User: The target is a segment of tankyrase 2: MDLWQFTPLHEAASKNRVEVCSLLLSYGADPTLLNCHNKSAIDLAPTPQLKERLAYEFKGHSLLQAAREADVTRIKKHLSLEMVNFKHPQTHETALVMFQI

The starting design is an antibody Fv: VH: QVQLVQSGAEVKKPGASVKVSCRASGYTSIGGYVSWVRQAPGQGLEWMGWILEVFESPDYSQKLQGRVTMTTDTSTNTVYMELRTLQSDDTAVYYCARSAPSSDYPYYGNRMGVWGQGTTVTVSS VL: DVVMTQSPLSLPVTLGQPASISCRSSQSLLDSDGNTFLNWFQQGPGQSPRRLIYKASDRASGVPDRFSGSGSGTDFTLKISRVEAEDVGVYYCMQTDMYPLTFGGGTKVEIK

A model of the two together, with the target as the first chain:
């Protein structure tokens, strides 16, 4: 987070840079962090579509991280019909594959 | 199958507030929108706003900005809509609606596919 | 605000005959990805709305294939190829591309 509490994800979201947002999320960016105006990257996204994508991919990556850590409690928290087959955008791995490693 | 169950009918006086609940069952919650739509007697549908459920990130219609608040309780899969400073023209059926379940990415844009049964709110002196 | 204008306001139909409902937006509904998030809903008497069509032309799960949506940009059409008794009610178009989300005024379909 910079001196103004704007993250790269805040910037990308506010400018509707959809693919940049997805990439940043895959590297662990958190779309819920608040900037100095008390706004998250989700709040700054100008379209319903980008807001939904930020939410979906954040949950997906949270699930993948829980699976990497074998944290069954967090896996249960994030697992859903829509998330069970979430694939990492770069590696295409699912939570099931990551859990077994 | 997902089902949305709303709280029961309410009768209110002008100036009061109402808080309507919308509970989802039949699946685990995801990061989609939950919309609130109202319909005055004999009238069409009016979008009040929606909330991105998991992140409590609401967007309200400008007409209702300042009078409406939407919140979530993820532990019970419930979304709430509170409307304050009620007037007689707020008499309506209030519906919640959410994205339909989808397999992978495409729930994105699959909005308002599942509707609650509606909650009648009557505002009278 | 994007204004959604439906026509006709009332549509009496004969069972087994086709019906067509028009919806026009005051500005183009094409997002940066080329998608159009135009929905169609049907509300039977005393019932909650149910979604028939999303993304202008995609039928929702469980919706009979006699319903079809078409159009792009500003002009959209819902067609019922053969009206059945259960198709009565008010039909609404709705755009969810731009804030604030807006409904059309509705089209009442009734059997004459």
């Amino acid at each position: 987070m910079d001196l103004w509490q704007f993250t790269p994800l805040h910037e990308a979201a506010s400018k509707n840079r959809v693919e940049v947002c997805s990439l940043l999320l895959s590297y662990g960016a958190d779309p819920t962090l608040l900037n100095c105006h008390n706004k998250s990257a989700i709040d700054l996204a100008p379209t319903p579509q980008l807001k939904e994508r930020l939410a979906y991919e954040f949950k997906g990556h949270s699930l993948l991280q829980a699976a990497r850590e074998a944290d069954v409690t967090r896996i249960k928290k994030h697992l859903s019909l829509e998330m069970v087959n979430f694939k990492h955008p770069q590696t295409h791995e699912t939570a099931l594959v990551m859990f077994q490693i | 199958q997902v089902q949305l169950v709303q709280s029961g009918a309410e009768v209110k006086k002008p100036g009061a507030s109402v808080k309507v609940s919308c509970r989802a069952s039949g699946y685990t919650s995801i990061g989609g929108y939950v919309s609130w739509v109202r319909q005055a007697p004999g009238q069409g549908l009016e979008w009040m706003g929606w909330i991105l459920e998991v992140f409590e990130s609401p967007d309200y219609s400008q007409k209702l900005q300042g009078r409406v608040t939407m919140t979530t309780d993820t532990s019970t899969n419930t979304v709430y809509m509170e409307l304050r400073t009620l007037q007689s023209d707020d008499t309506a059926v209030y519906y919640c609606a959410r994205s339909a379940p989808s397999s992978d990415y495409p729930y994105y844009g699959n909005r308002m596919g599942v509707w609650g049964q509606g909650t009648t709110v009557t505002v009278s002196s | 605000d994007v204004v959604m204008t439906q026509s006709p306001l009332s549509l009496p139909v004969t069972l087994g005959q086709p019906a067509s409902i028009s919806c026009r937006s005051s500005q183009s509904l094409l997002d940066s990805d080329g998608n159009t998030f135009l929905n169609w809903f049907q509300q039977g008497p005393g019932q909650s709305p149910r979604r028939l069509i999303y993304k202008a032309s995609d039928r929702a799960s469980g919706v009979p294939d006699r319903f079809s949506g078409s159009g792009s940009g500003t002009d959209f059409t819902l067609k019922i190829s053969r009206v059945e008794a259960e198709d009565v009610g008010v039909y609404y178009c709705m755009q969810t591309d731009m804030y604030p989300l807006t409904f059309g005024g509705g089209t009442k379909v009734e059997i004459k």

How does it sit?

Reply: The structures and binding effects here are computational inferences, not observations. Numbering is sequential along each chain; binder residues carry VH or VL, and all others are the target's.

VH dominates, covering the helix from Pro48 to Lys59. VH Phe55 lies against a largely hydrophobic patch, while VH Asp59 and VH Arg111 form salt bridges with Lys51 and Glu52. VL touches the helix's beginning. This design is the first template, the running best against which each variant is compared.

User: Is binding impaired by VH G31N?

Reply: No, it is predicted to improve. In CDR-H1, VH Gly31 only grazes Glu52 and Ala55, whereas asparagine rests against Ala55, Tyr56 and Lys59, probably filling unused space. This variant becomes the template.

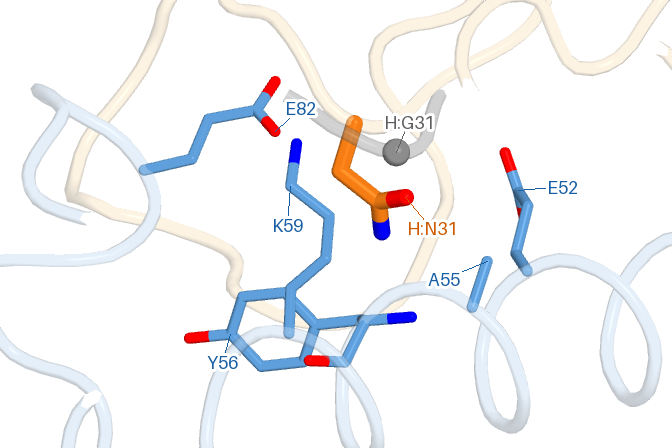
VH G31N near Ala55, Tyr56 and Lys59, with the old side chain gray, the new one orange and target residues blue. Only one of the repeated predictions is pictured each time, with dashes for its possible hydrogen bonds; the text counts only contacts that most of the models share.

User: Would ordering VH Y107R give me a better binder?

Reply: No, a worse one, as modelled. VH Tyr107 in CDR-H3 packs against Arg53 and Tyr56. Arginine gives that up and puts a positive charge beside Arg53, which likely repels it. The template stays.

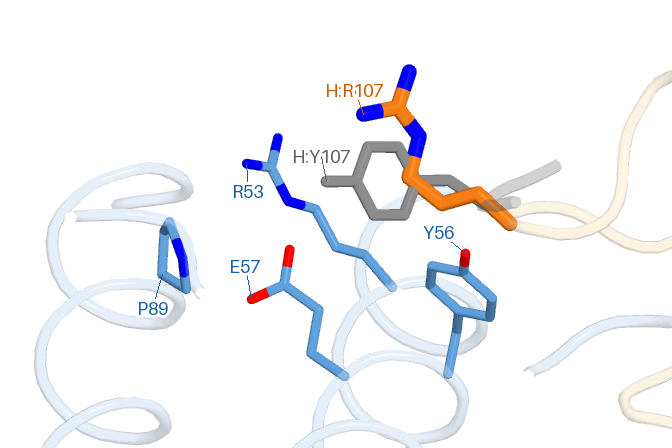
VH Y107R with Arg53, Tyr56 and Glu57.

User: Does VL D31T weaken or strengthen the grip?

Reply: Neither; the predicted grip is essentially unchanged. VL Asp31 in CDR-L1 merely brushes Gln49, and threonine makes no lasting contact, although VL Asp97 gains a hydrogen bond to Gln49. The edit is not kept.

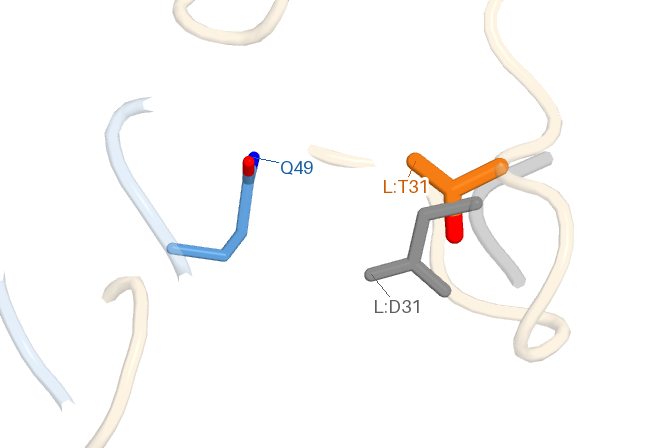
VL D31T beside Gln49.

User: Could VH Y33F with VH S103T boost binding?

Reply: Yes, the predicted boost is large. VH Phe33 loses the tyrosine's hydrogen bond to the Pro48 backbone, but still packs against Pro48 and Glu52 and adds Lys51. VH Thr103 in CDR-H3 touches Leu81, as serine does. Elsewhere, VH Ser57 gains a hydrogen bond to Lys51. Both edits add hydrophobic character, which may suit these surfaces, but neither can be credited alone. Both enter the template.

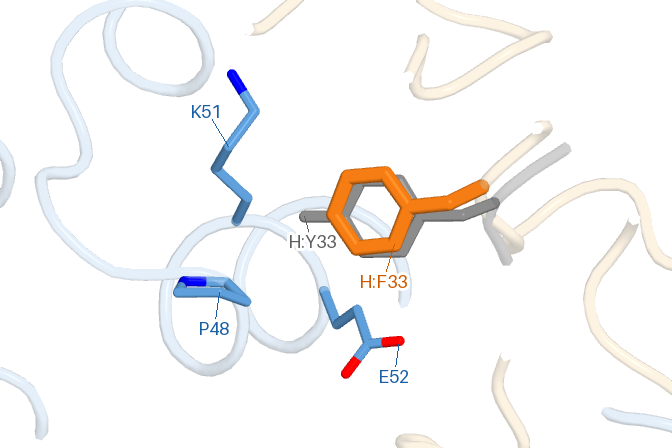
VH Y33F with Pro48, Lys51 and Glu52.

User: Consider VH D59L with VL Y99W. Do they raise, lower or preserve binding?

Reply: They lower predicted binding sharply. In the template, VH Asp59 pairs with Lys51, and VL Tyr99 in CDR-L3 lies against Pro46, Thr47 and Pro48. The variant has no reliable modelled placement, so its contacts are unknown. Leucine cannot form the salt bridge and tryptophan may be too bulky, but either could be responsible. Both are dropped.

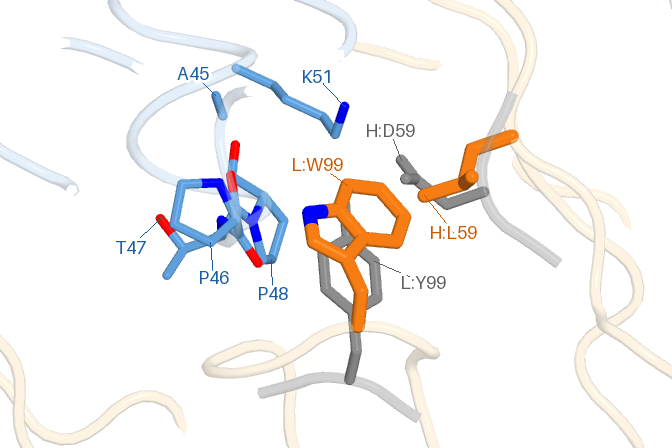
VL Y99W and VH D59L with Pro46, Thr47, Pro48 and Lys51.

User: Is binding impaired by VH S102T?

Reply: No, it is predicted to hold. VH Ser102 in CDR-H3 skims Leu81 and Glu82, and threonine skims only Glu82, so the added methyl seems to find little to touch. The template is unchanged.

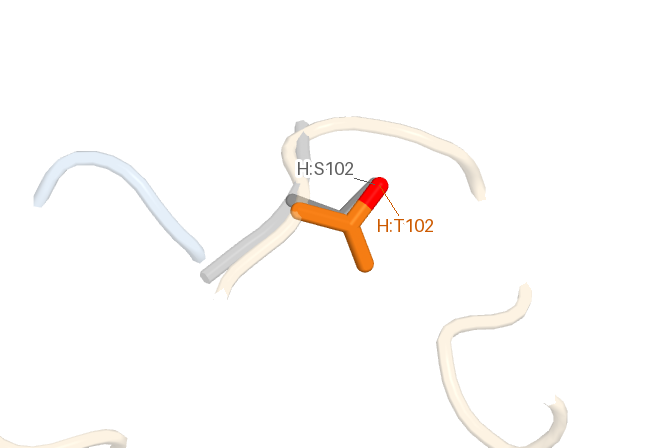
VH S102T, with no target residue close enough to draw.

User: Would VH N31Q with VH S57M give me a better binder?

Reply: No, a much worse one is predicted. VH Gln31 packs against Tyr56 and Glu82, which the asparagine only grazes in this template. In CDR-H2, VH Met57 reaches Thr32 and Ile42 but forfeits the serine's hydrogen bonds to Asp43 and Lys51. That lost polar pairing may outweigh the added packing, though the edits are not separated. Neither is kept.

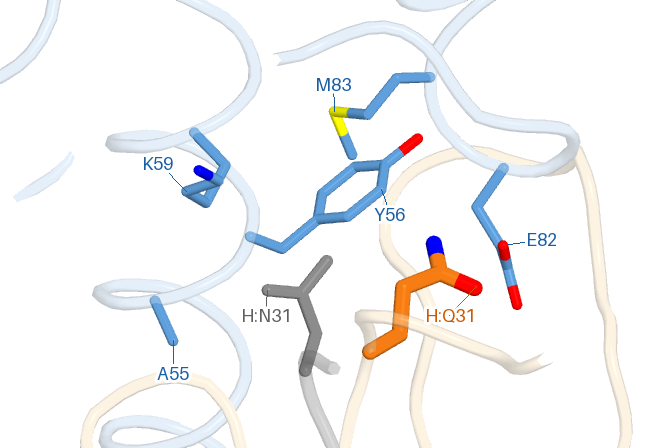
VH N31Q with Tyr56, Lys59 and Glu82.

User: Does VL F37K weaken or strengthen the grip?

Reply: Neither, according to the predictions. VL Phe37 in CDR-L1 rests on Gln49, while lysine finds no steady partner. VL Asp31 and VL Ser32 pick up contacts with Gln49, perhaps compensating. The template stays.

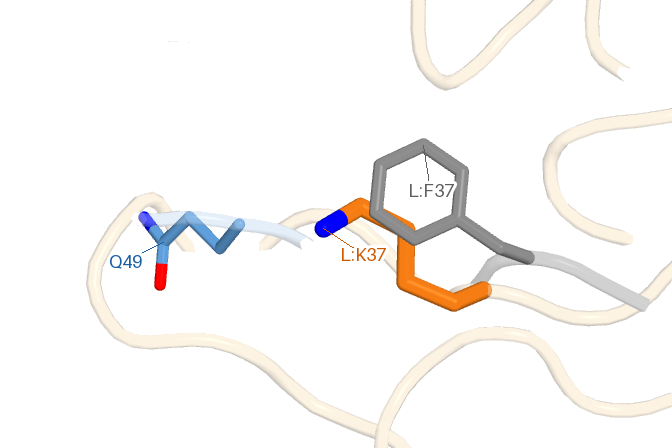
VL F37K beside Gln49.

User: Could VH P58D boost binding?

Reply: No, it is predicted to reduce binding greatly. VH Pro58 hardly touches Lys51, and aspartate makes no stable contact. However, VH Leu52 and VH Asp59 lose their packing on Lys51, and VH Ser57 its hydrogen bond to it. Proline's rigid backbone may hold these CDR-H2 neighbors in place, so a residue can matter with little direct contact. The proline remains.

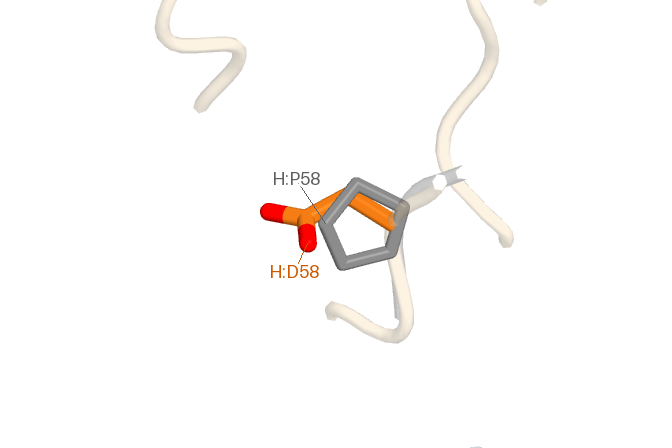
VH P58D, with no target residue near enough to show.

User: Consider VH V54D. Does it raise, lower or preserve binding?

Reply: It raises predicted binding. VH Val54 in CDR-H2 barely reaches Lys59, whereas aspartate packs against it and forms a salt bridge. Complementary charge is the likely benefit, and the edit joins the template.

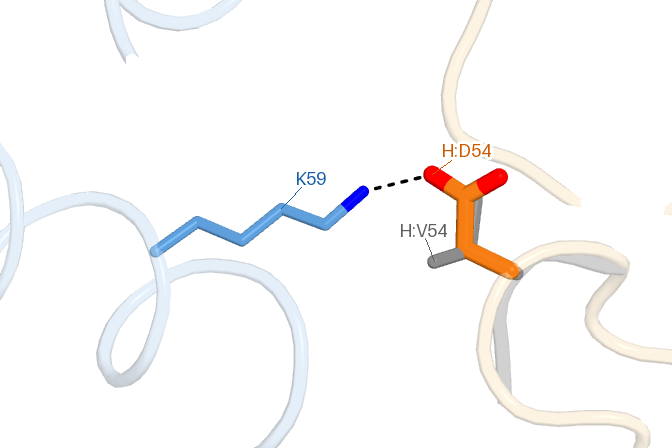
VH V54D beside Lys59.

User: Is binding impaired by VH Y107K with VL D97N?

Reply: No, modelled binding is preserved. VH Tyr107 here packs against Arg53 and Tyr56 and hydrogen-bonds to Arg53 and Glu57; lysine holds none of these contacts. In CDR-L3, VL Asn97 loses the aspartate's backbone hydrogen bond to Gln49 and just brushes Pro48. New hydrogen bonds, from VL Ser32 and VL Asp33 to Gln49 and from VH Tyr27 to Glu82, may compensate. Unlike the earlier arginine, lysine shows no close approach to Arg53. Neither edit is adopted.

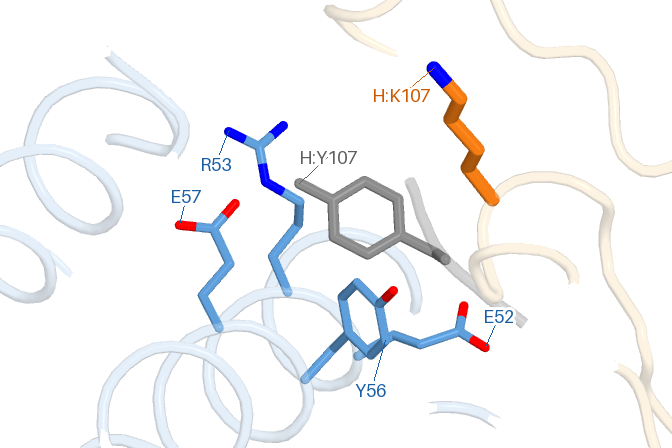
VH Y107K with Arg53, Tyr56 and Glu57.

User: Would ordering VL Y99R give me a better binder?

Reply: No, a far worse one by prediction. The tyrosine covers Pro46, Thr47 and Pro48, while arginine only grazes Pro46, and VH Ser57 loses its hydrogen bond to Lys51. A flat ring probably suits these prolines better than a flexible, charged chain. The template keeps tyrosine.

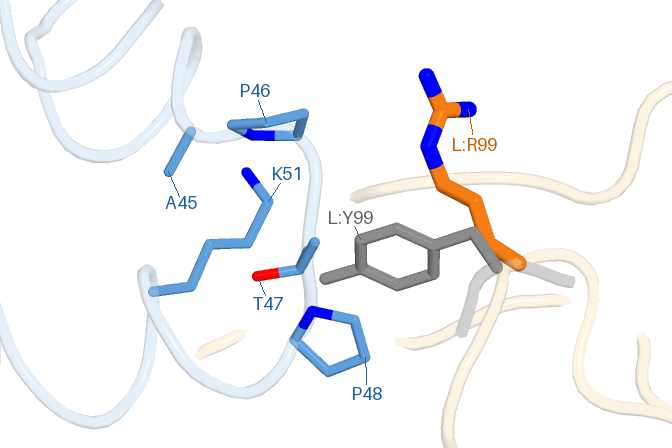
VL Y99R with Pro46, Thr47, Pro48 and Lys51.

User: Does VH F55V weaken or strengthen the grip?

Reply: It is predicted to weaken it. VH Phe55 in CDR-H2 spans Thr32, Ile42, Ala55, Phe58 and Lys59; valine retains only Ile42. It is hydrophobic too, but apparently too small for the patch. The phenylalanine stays.

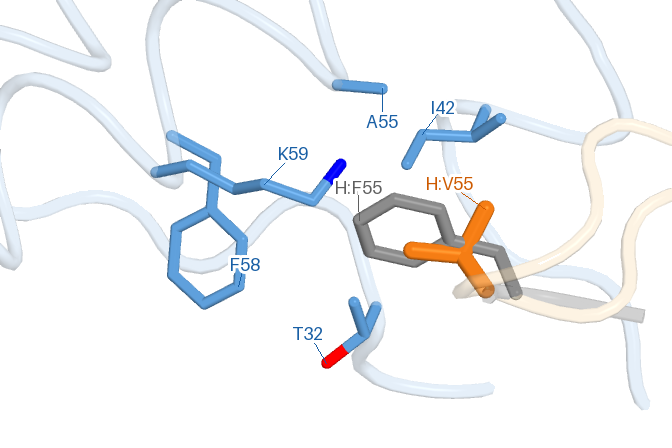
VH F55V with Thr32, Ile42, Ala55, Phe58 and Lys59.

User: Could VH S57N boost binding?

Reply: No, predicted binding falls. Asparagine keeps the serine's hydrogen bonds to Asp43 and Lys51 and adds packing against Ile42, so the contacts don't explain the decline. The site may simply prefer a small side chain. The edit is dropped.

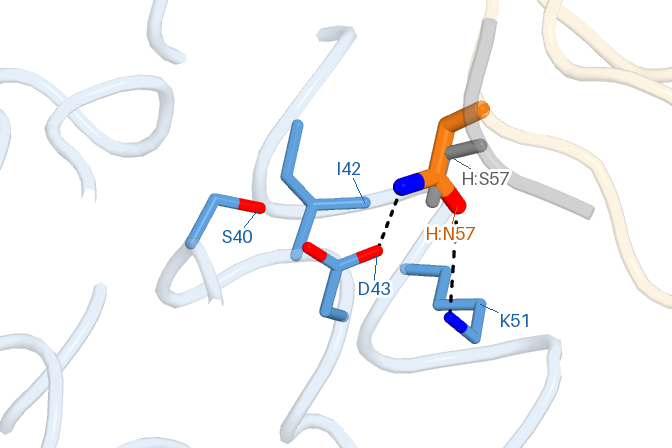
VH S57N with Ile42, Asp43 and Lys51.

User: Consider VL D31W. Does it raise, lower or preserve binding?

Reply: It preserves predicted binding. Aspartate in this template and tryptophan in the variant both lie against Gln49. Together with the threonine result, this suggests a tolerant position. The template stands.

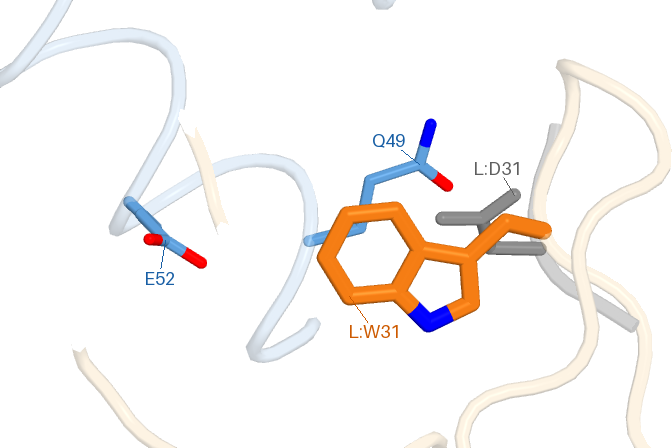
VL D31W with Gln49 and Glu52.

User: Is binding impaired by VH F33Y with VH T103S?

Reply: Yes, it is predicted to be impaired. VH Tyr33 regains packing on Pro48 and the hydrogen bond to its backbone, but VH Ser103 only brushes Leu81, where threonine packs, and VH Asp59 loses packing on Lys51. This reversal supports the earlier pair without showing which member matters. The template keeps both.

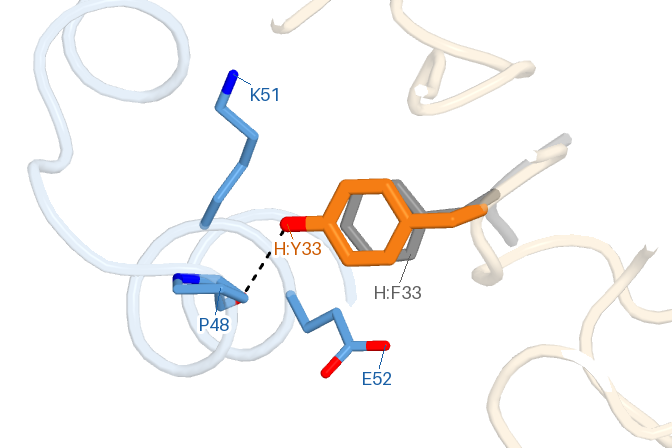
VH F33Y with Pro48, Lys51 and Glu52.

User: Which design is best overall, and what does this target want?

Reply: The best carries VH G31N, Y33F, V54D and S103T, with VL unchanged. It is predicted to bind far better than the start, through a confidently modelled interface.

Its sequence is: VH: QVQLVQSGAEVKKPGASVKVSCRASGYTSINGFVSWVRQAPGQGLEWMGWILEDFESPDYSQKLQGRVTMTTDTSTNTVYMELRTLQSDDTAVYYCARSAPSTDYPYYGNRMGVWGQGTTVTVSS VL: DVVMTQSPLSLPVTLGQPASISCRSSQSLLDSDGNTFLNWFQQGPGQSPRRLIYKASDRASGVPDRFSGSGSGTDFTLKISRVEAEDVGVYYCMQTDMYPLTFGGGTKVEIK

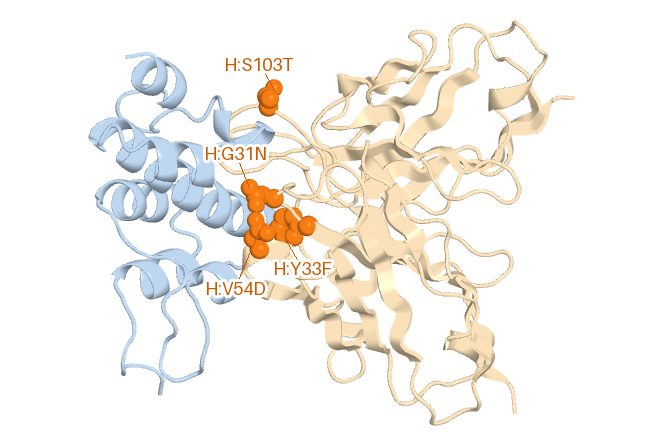
The whole final complex, with the target pale blue, the binder pale orange and side chains that differ from the start as orange spheres.

The predictions favor aromatic rings at VH Phe55, on the patch around Ile42 and Phe58, and at VL Tyr99, over Pro46 to Pro48. They favor VH Phe33 against Lys51 and Glu52 together with VH Thr103 against Leu81, and asparagine over glycine at VH 31.

The favored design also matches the helix's charges: VH Asp54 meets Lys59, VH Asp59 meets Lys51, and VH Arg111, never varied, meets Glu52. Small, polar VH Ser57 bonds to Asp43 and Lys51, with VH Pro58 probably bracing the loop.

The predictions argue against shrinking VH Phe55, enlarging VH Ser57, swapping VH Pro58 for aspartate, or placing arginine at VL 99 or VH 107. The substitutions tried at VL 31, VL 37 and VH 102 make little predicted difference.